Side-chain edits in a minibinder for a clostridial methyltransferase

A phenylalanine near the end of a helix is the most distinctive residue at this site, offering a binder both a ring to lean against and a backbone open to hydrogen bonding. It belongs to the target, a methyltransferase from Clostridia, shown here as what may be a single domain.

Target sequence: MAIREKIINAIIKGNASEVKSLVEVGLQLDLTPREIIDSALLPGIINIGEKFKQNRLLIPDVLMASRAIQAGFYTLEPVMKETAQEIGPKVVIGTVAGDLHDIGKQLLVMMLQGAGMKVIDLGIDVPAEVFVKAVQEHHPDIVGMSALLTITMPALRETVDALERENLRQSVKVIVGGSPVTWDYAMGIGADGYADSAYESIGLIQSLLR

Starting minibinder, 72 residues: SILDFFMKGFENENLKELKEFYDDFEEEVEELEEEEEEEEEEPESPLKRARVMKEIYFQLNLQVFYYFRLLQ

Predicted structure:
Amino acid sequence: MAIREKIINAIIKGNASEVKSLVEVGLQLDLTPREIIDSALLPGIINIGEKFKQNRLLIPDVLMASRAIQAGFYTLEPVMKETAQEIGPKVVIGTVAGDLHDIGKQLLVMMLQGAGMKVIDLGIDVPAEVFVKAVQEHHPDIVGMSALLTITMPALRETVDALERENLRQSVKVIVGGSPVTWDYAMGIGADGYADSAYESIGLIQSLLR
Amino acid sequence: SILDFFMKGFENENLKELKEFYDDFEEEVEELEEEEEEEEEEPESPLKRARVMKEIYFQLNLQVFYYFRLLQ
Repeated sequence: MAIREKIINAIIKGNASEVKSLVEVGLQLDLTPREIIDSALLPGIINIGEKFKQNRLLIPDVLMASRAIQAGFYTLEPVMKETAQEIGPKVVIGTVAGDLHDIGKQLLVMMLQGAGMKVIDLGIDVPAEVFVKAVQEHHPDIVGMSALLTITMPALRETVDALERENLRQSVKVIVGGSPVTWDYAMGIGADGYADSAYESIGLIQSLLR
Repeated sequence: SILDFFMKGFENENLKELKEFYDDFEEEVEELEEEEEEEEEEPESPLKRARVMKEIYFQLNLQVFYYFRLLQ
């Protein structure tokens, strides 16, 4: 009882380290991650929204509270992963070699995860051999690659070719995207699909994996 | 809203309320954008406040969906 109220107050104050410590105390008191989420984290999120609508919080206050909420979920994540089942599709994603754009990838990861997918994010500037190693290690259902510059588009083909040389191409579905990438180019390099947005990626993955 | 897609299979009153906050802020952004010709760079303008909250609540909803799926 008192612990849930303390967590909510720490969220409102935007104190991420306090939220982390209090969530740890909640776990030591045998509260489950679900109980902590339902009794403290979700109510804290709702409270921030109510206070903001009442003009009782400014934008910097809400940003700090959001970080504190994320600290709470991050603290719970290892405990939740110990019992999690791997039911949904496994997706390896990255931006190809020579491409340093990370715009929208964090949102894409969140959307795929929210849809029930297990995402392995390789980051940016990912060479073909790193994609190959990730497929060998993780055995994903999907490899997603983006190229956001015309000059980095050839790296998409290089990665598909590397998967073929390693006899991995048939074990995965390959999806490509990025603003310069077209459907014709994607098909021409031997990809299985093309997605123009994060939302379209979810539908495409589900279609490819039936 | 787009979050309806993610709500399938969940029955939780806090989650429904969280989605309602997002829907409210989304509607507010749409209304304010229709009323304004140009946005001013004020730190706490009604439009800027609504946009920040829409973005934050969208991300929070997605994070909560992810963690609830981990608990399945």

Every structure here is predicted, and every outcome is computed from those structures rather than measured.

The binder has three helices. The first lies near target Tyr199 and Ile202, and the second follows the target from Asp38 to Lys53. The third runs from target Phe52 and Ile59, past Met110, to Met80. Each variant is made from and compared with the working design, meaning the best one so far.

The first variant changes binder Phe21 to Met, Leu62 to Phe and Phe68 to Leu, and it ranks about the same. In the second helix, Met21 still covers target Ile46, Gly49 and Glu50 but misses Lys53. In the third, Phe62 meets target Met110 and Met111 as the leucine does, while Leu68 loses target Leu42 and only grazes Arg34 and Ile37. The edits are not kept.

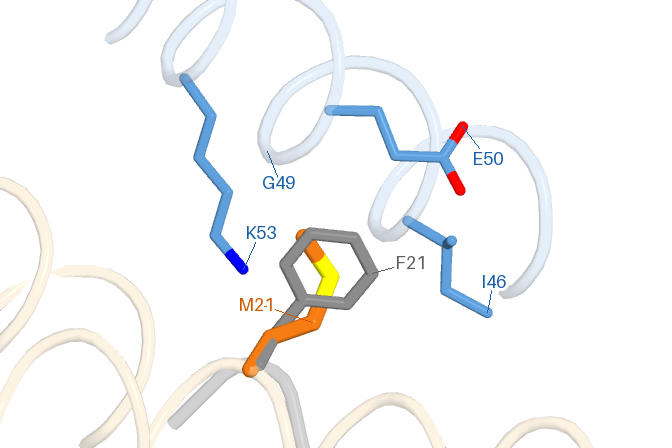
Binder Phe21 to Met beside target Ile46, Gly49, Glu50 and Lys53, with the old side chain gray, the new one orange and target residues blue. Dashes in these pictures mark polar contacts in a single prediction; only those that persist from model to model count as bonds in the text.

With binder Asn14 to Val, Arg49 to Phe and Phe68 to Met, predicted affinity falls sharply. The binder cannot be placed reliably, so only the old contacts offer clues. Asn14 hydrogen bonds to the backbone of target Asp38, and Arg49, early in the third helix, bonds to target Asn55 and the backbones of Phe52 and Leu57. Neither replacement side chain can do this, which may explain the loss.

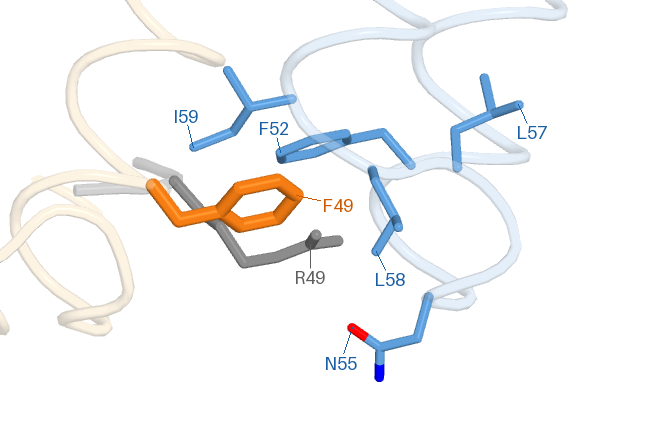
Binder Arg49 to Phe, overlaid on the earlier pose, near target Phe52, Asn55 and Leu57.

Changing binder Phe5 to Tyr, Phe21 to Met and Ile56 to Val leaves predicted affinity about level. Position 5 trades target Ile202 for Tyr199, Met21 reaches only target Ile46 and Gly49, and the shorter Val56 keeps target Val62 but loses Leu63. The interface seems to tolerate these conservative swaps, and the working design stays as it is.

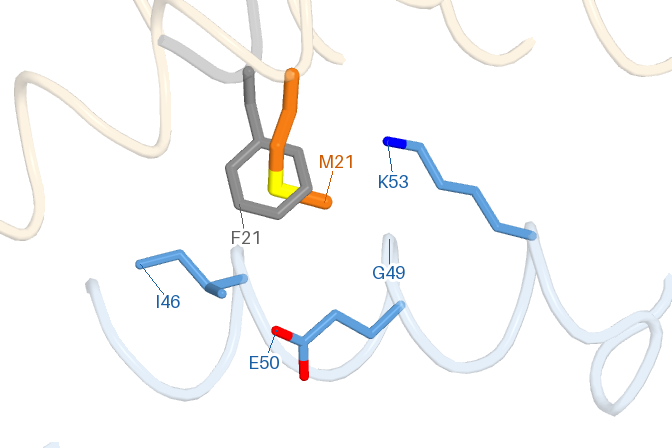
Binder Phe21 to Met with target Ile46, Gly49, Glu50 and Lys53.

Binder Arg49 to Val, made alone, ranks far worse. No dependable complex emerges, and here a single edit is responsible. Arginine can lay its long side chain against target Phe52 and Ile59 while its tip donates hydrogen bonds to the helix end and following loop. Valine has neither the reach nor the donors, the likely reason it cannot substitute.

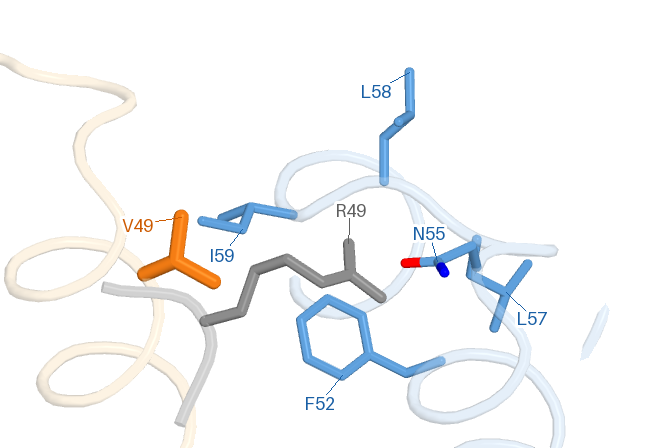
Binder Arg49 to Val near target Phe52, Asn55, Leu57 and Ile59.

The next variant combines binder Phe21 to Thr, Glu44 to Ala and Val64 to Asn, and the modelled interface deteriorates badly. Its binding geometry is uncertain. In the working design, Phe21 covers the target helix around Gly49, loop residue Glu44 hydrogen bonds to the backbone of target Ile59, and Val64 rests against target Leu42 and Phe73. Lost hydrophobic surface, the lost bond or both could be responsible.

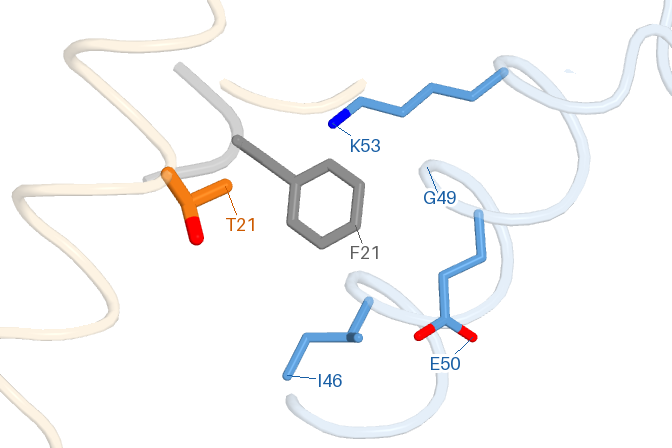
Binder Phe21 to Thr, overlaid on the earlier pose, beside target Ile46, Gly49, Glu50 and Lys53.

Binder Leu60 to Phe makes no real difference to the ranking. From the middle of the third helix, leucine touches target Ile45, and the ring also reaches Ile48, Ser66 and Ile69. However, binder Asn14 loses its bond to target Asp38, and binder Ile56 and Phe65 lose target Val62 and Gly114, respectively. The local gain may be offset elsewhere, and Leu60 stays.

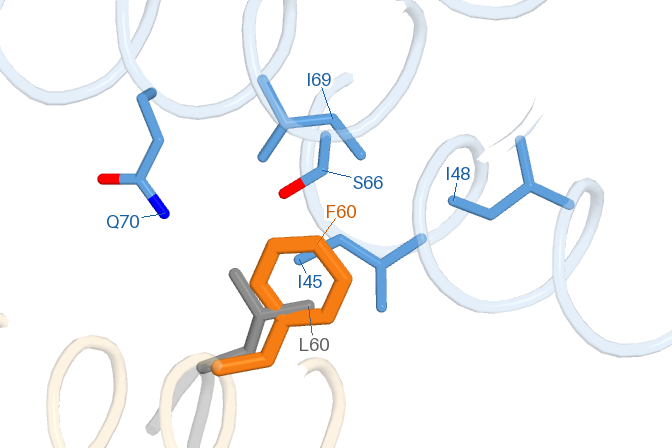
Binder Leu60 to Phe among target Ile45, Ile48, Ser66 and Ile69.

After binder Phe5 to Val, Arg49 to Ile and Leu70 to Phe, the modelled interaction gets much weaker. Without a trustworthy placement, there is no telling whether positions 5 and 70 still meet target Ile202 and Met80. Isoleucine, like valine, cannot make the arginine's hydrogen bonds, so that edit could be enough to explain the result.

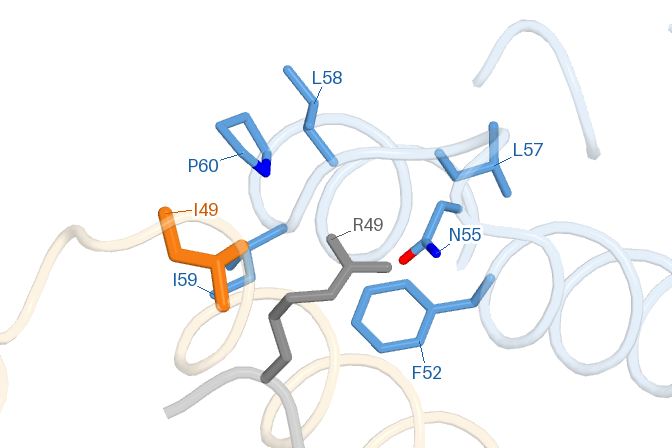
Binder Arg49 to Ile, overlaid on the earlier pose, near target Phe52, Asn55, Leu57 and Ile59.

A variant with binder Asn12 to Phe, Glu17 to Gly and Phe68 to Asn ranks worse. In the first loop, Phe12 lies against target Arg34 and Asp38 but gives up the hydrogen bond to Asp38. Gly17 loses target Ile46, Asn68 merely brushes target Arg34, and binder Arg69 loses its bond to the backbone of target Gly114. Glycine may also loosen the second helix, so all three edits are plausible causes.

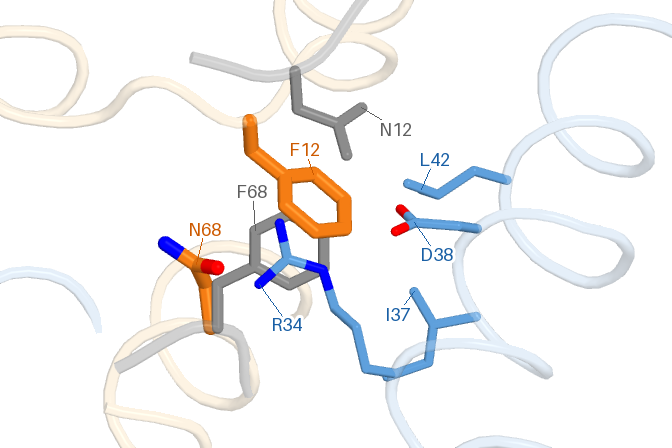
Binder Phe68 to Asn and Asn12 to Phe with target Arg34, Ile37, Asp38 and Leu42.

When binder Phe5 goes to His, Glu17 to Thr and Arg49 to Asp, predicted affinity falls steeply. The prediction settles on no reliable arrangement. Aspartate is short and negatively charged, a poor partner for the target backbone carbonyls that arginine reaches. That is probably the main problem, though the other edits may contribute.

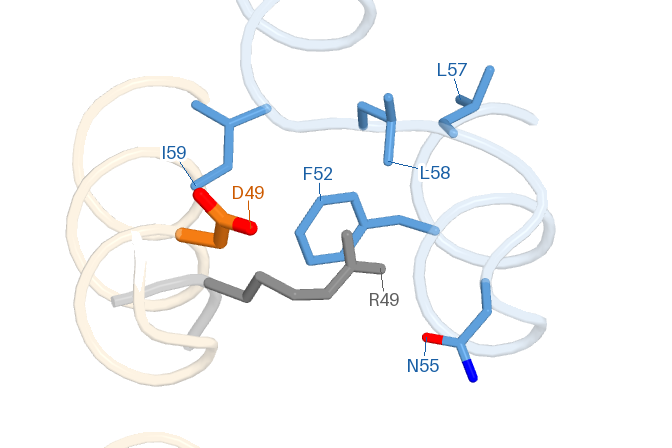
Binder Arg49 to Asp, overlaid on the earlier pose, near target Phe52, Asn55 and Leu57.

With binder Phe5 to Glu, Leu18 to Ile and Leu62 to Phe, predicted affinity rises. Glu5 lets go of target Ile202, while Ile18 adds target Leu42 and Ile46 to the leucine's contact with Ile45. Phe62 stays on target Met110 and Met111. Binder Phe58 takes over from Phe6 at target Met111, and binder Phe68 loses target Arg34. The wider hydrophobic contact of Ile18 is an appealing explanation, but no edit is isolated. All three enter the working design.

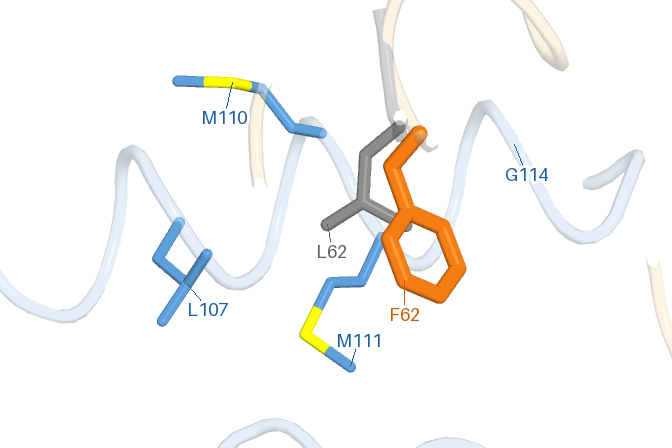
Binder Leu62 to Phe beside target Leu107, Met110, Met111 and Gly114.

Changing binder Ile18 to Phe, Phe21 to Met and Phe65 to Leu makes the modelled interaction weaker. Phe18 loses target Ile46, Met21 loses target Lys53, and Leu65 remains against target Gly114. Binder Phe25 also parts from target Phe52. Since Met21 appears in two earlier neutral variants, suspicion leans toward the bulky ring at 18 or the missing ring at 65.

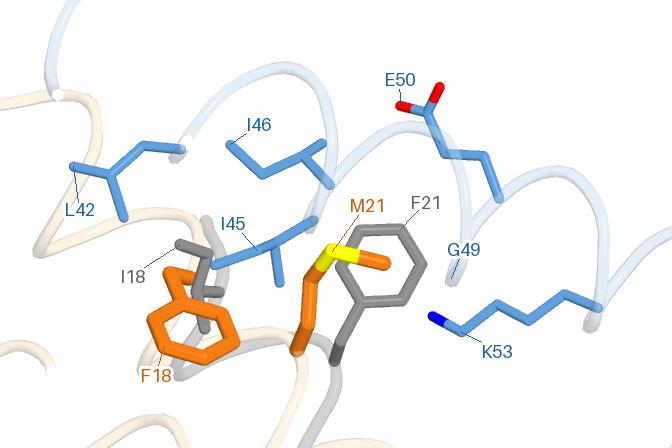
Binder Phe21 to Met and Ile18 to Phe along target Leu42, Ile45, Ile46 and Lys53.

Binder Glu55 to Leu, Tyr66 to Val and Phe68 to Leu, all in the third helix, together rank far worse. The new contacts cannot be read with confidence. Beforehand, Glu55 has no consistent partner, Tyr66 hydrogen bonds to target Glu77 and lies against Gln113, and Phe68 meets target Ile37 and Leu42. Leu68 is tolerated in the first variant, so losing the tyrosine is a reasonable, unproven explanation.

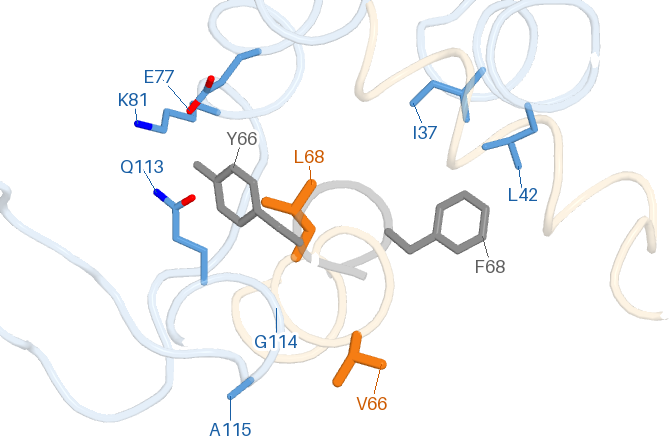
Binder Tyr66 to Val and Phe68 to Leu, overlaid on the earlier pose, with target Ile37, Leu42, Glu77 and Gln113.

After binder Lys54 to Arg, the modelled interaction is essentially unchanged. Neither side chain at this third-helix position engages the target consistently, and the charge is the same, so there is probably little to gain or lose. Lys54 stays.

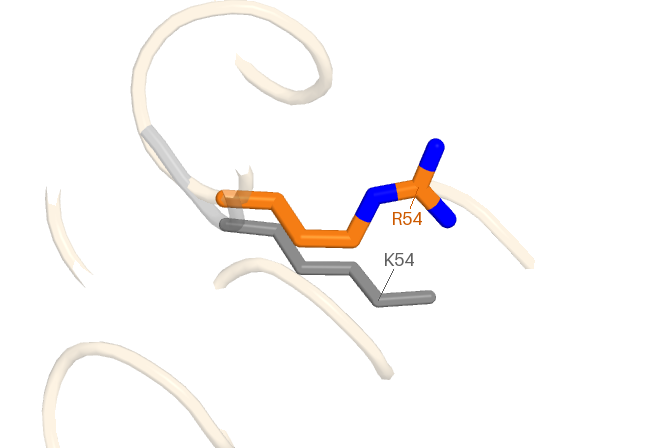
Binder Lys54 to Arg, with no target residue close enough to be drawn.

Binder Phe6 to Leu improves the modelled interface. In the first helix, the old ring touches target Gly114, Ala115 and Ile202, whereas leucine keeps only Ala115. Yet binder Phe62 now reaches target Gly114 and Ile202, and binder Ile2 also gains Ile202, although binder Phe58 and Arg69 lose some contact. The smaller side chain seems to make room for its neighbours to settle in. Leu6 is carried forward.

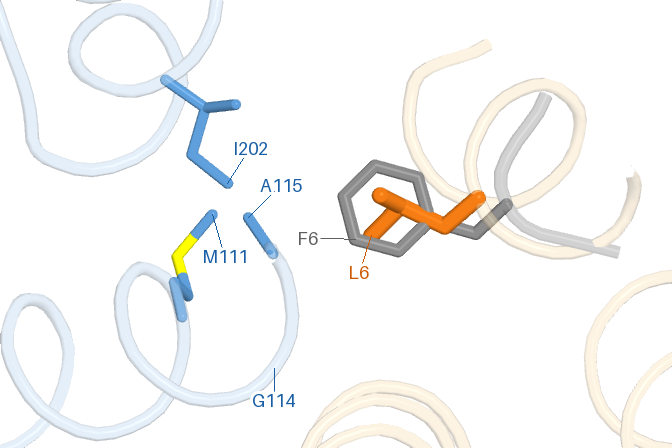
Binder Phe6 to Leu near target Met111, Gly114, Ala115 and Ile202.

The combination of binder Glu17 to Lys, Asn61 to Ile and Val64 to Ile ranks better. Lys17 keeps the contact with target Ile46 and removes a negative charge close to target Glu50, plausibly relieving repulsion, though no salt bridge appears. Position 61 has no lasting target contact before or after, and Ile64 holds target Leu42 but loses Phe73. Credit cannot be assigned to any one edit, and all three join the working design.

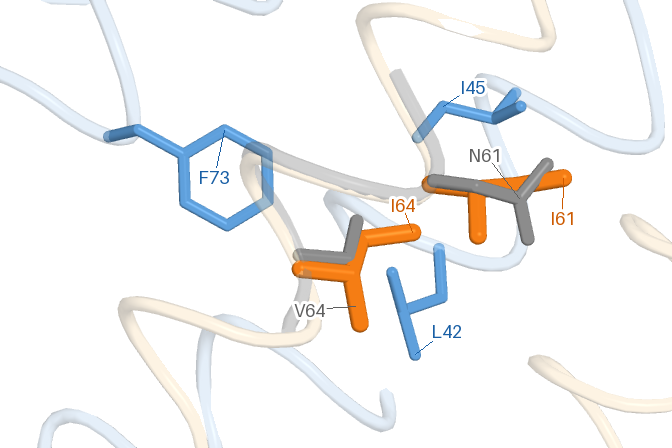
Binder Val64 to Ile and Asn61 to Ile with target Leu42, Ile45 and Phe73.

With binder Asn12 to Met, Ile18 to Ala and Glu44 to Lys, predicted affinity falls a long way. Met12 touches target Arg34 instead of bonding to Asp38, and Ala18 hardly reaches target Leu42, Ile45 and Ile46. Lys44 leaves target Leu58 and Ile59, giving up the backbone hydrogen bond. Binder Arg49 also loses its bonds to target Phe52 and Asn55, which suggests that it depends on its surroundings for positioning.

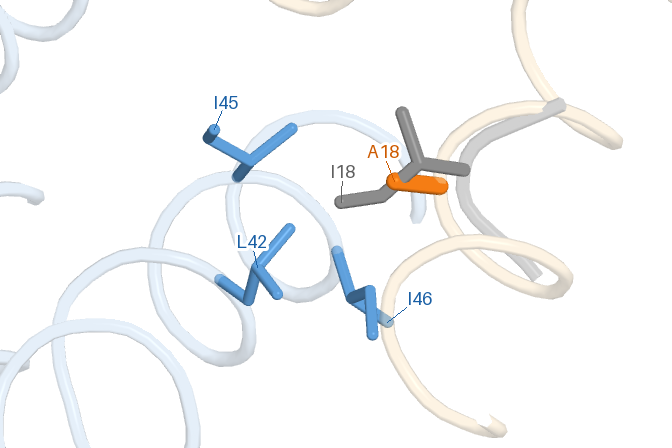
Binder Ile18 to Ala facing target Leu42, Ile45 and Ile46.

For binder Lys48 to Asn, Gln63 to Leu and Phe68 to Gln, predicted affinity holds roughly steady. Asn48 retains only faint contact with target Ile59, position 63 shifts from target Met110 to Gln70 and Phe73, and Gln68 skims target Ile37, Asp38 and Leu42 where the ring rests on Leu42. Gains and losses may cancel, or these positions may simply be forgiving. The edits are not adopted.

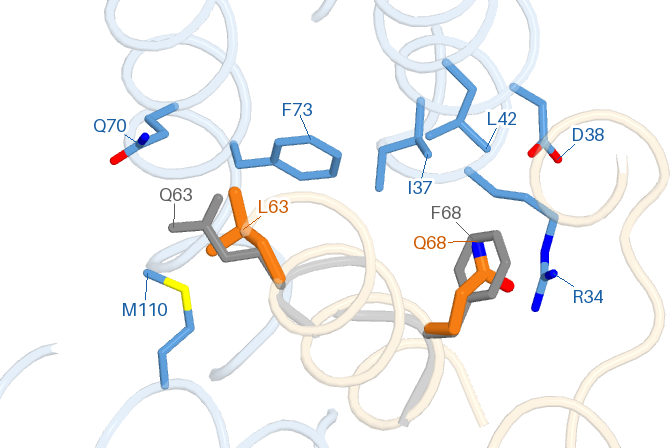
Binder Gln63 to Leu and Phe68 to Gln with target Ile37, Leu42, Gln70, Phe73 and Met110.

Binder Met53 to Ile ranks on a par with the working design. Both hydrophobic side chains sit against target Phe52 and Val62, so either appears adequate. A new hydrogen bond from binder Glu55 to target Tyr199 brings no evident benefit, and Met53 stays.

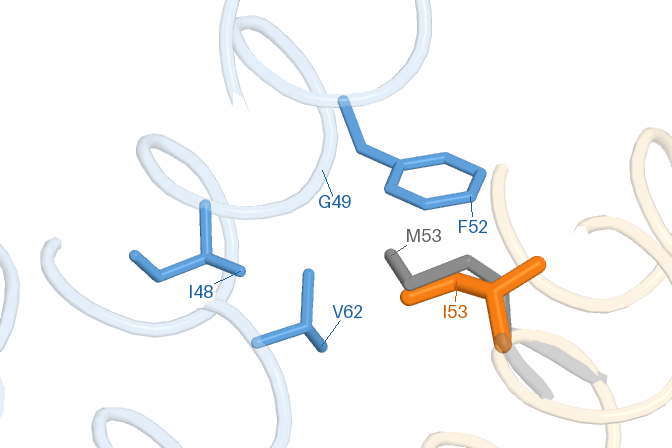
Binder Met53 to Ile among target Ile48, Gly49, Phe52 and Val62.

The best design overall carries binder Phe5 to Glu, Phe6 to Leu, Glu17 to Lys, Leu18 to Ile, Asn61 to Ile, Leu62 to Phe and Val64 to Ile. It ranks far better than the start, and its interface is predicted with confidence.

Final sequence: SILDELMKGFENENLKKIKEFYDDFEEEVEELEEEEEEEEEEPESPLKRARVMKEIYFQLIFQIFYYFRLLQ

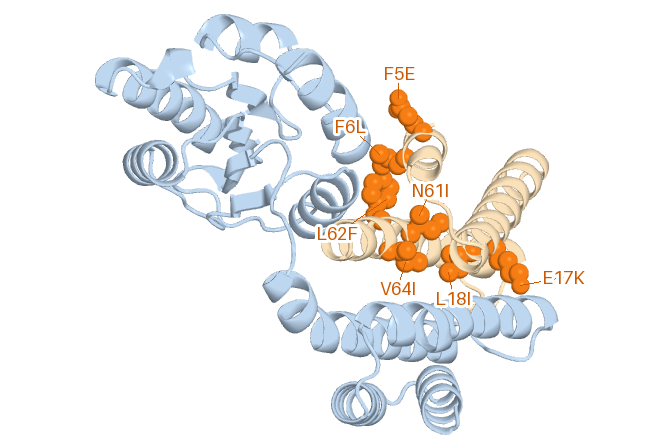
The whole final complex, with the target pale blue, the binder pale orange and side chains that differ from the start as orange spheres.

Against this target, the predictions most clearly favor arginine at binder position 49, where it bonds to target Phe52, Asn55 and Leu57. Every variant replacing it ranks far worse. They also favor keeping the hydrogen bonds from binder Asn12 and Asn14 to target Asp38, Glu44 to target Ile59 and Tyr66 to target Glu77, although that evidence comes only from combined edits.

On the hydrophobic surfaces, the predictions favor fit over bulk. The best design has binder Ile18 against target Leu42, Ile45 and Ile46, a large nonpolar residue at 21, a branched hydrophobic one at 64, and lysine rather than glutamate at 17, near target Glu50. Leucine at binder position 6 apparently lets Phe62 reach from target Met110 to Ile202. Binder positions 53, 54 and 60 accept the similar residues tried, without predicted gain. What to avoid, on this computed evidence, is removing the polar anchors and, more tentatively, putting alanine or phenylalanine at 18 or small polar residues at 21 and 64.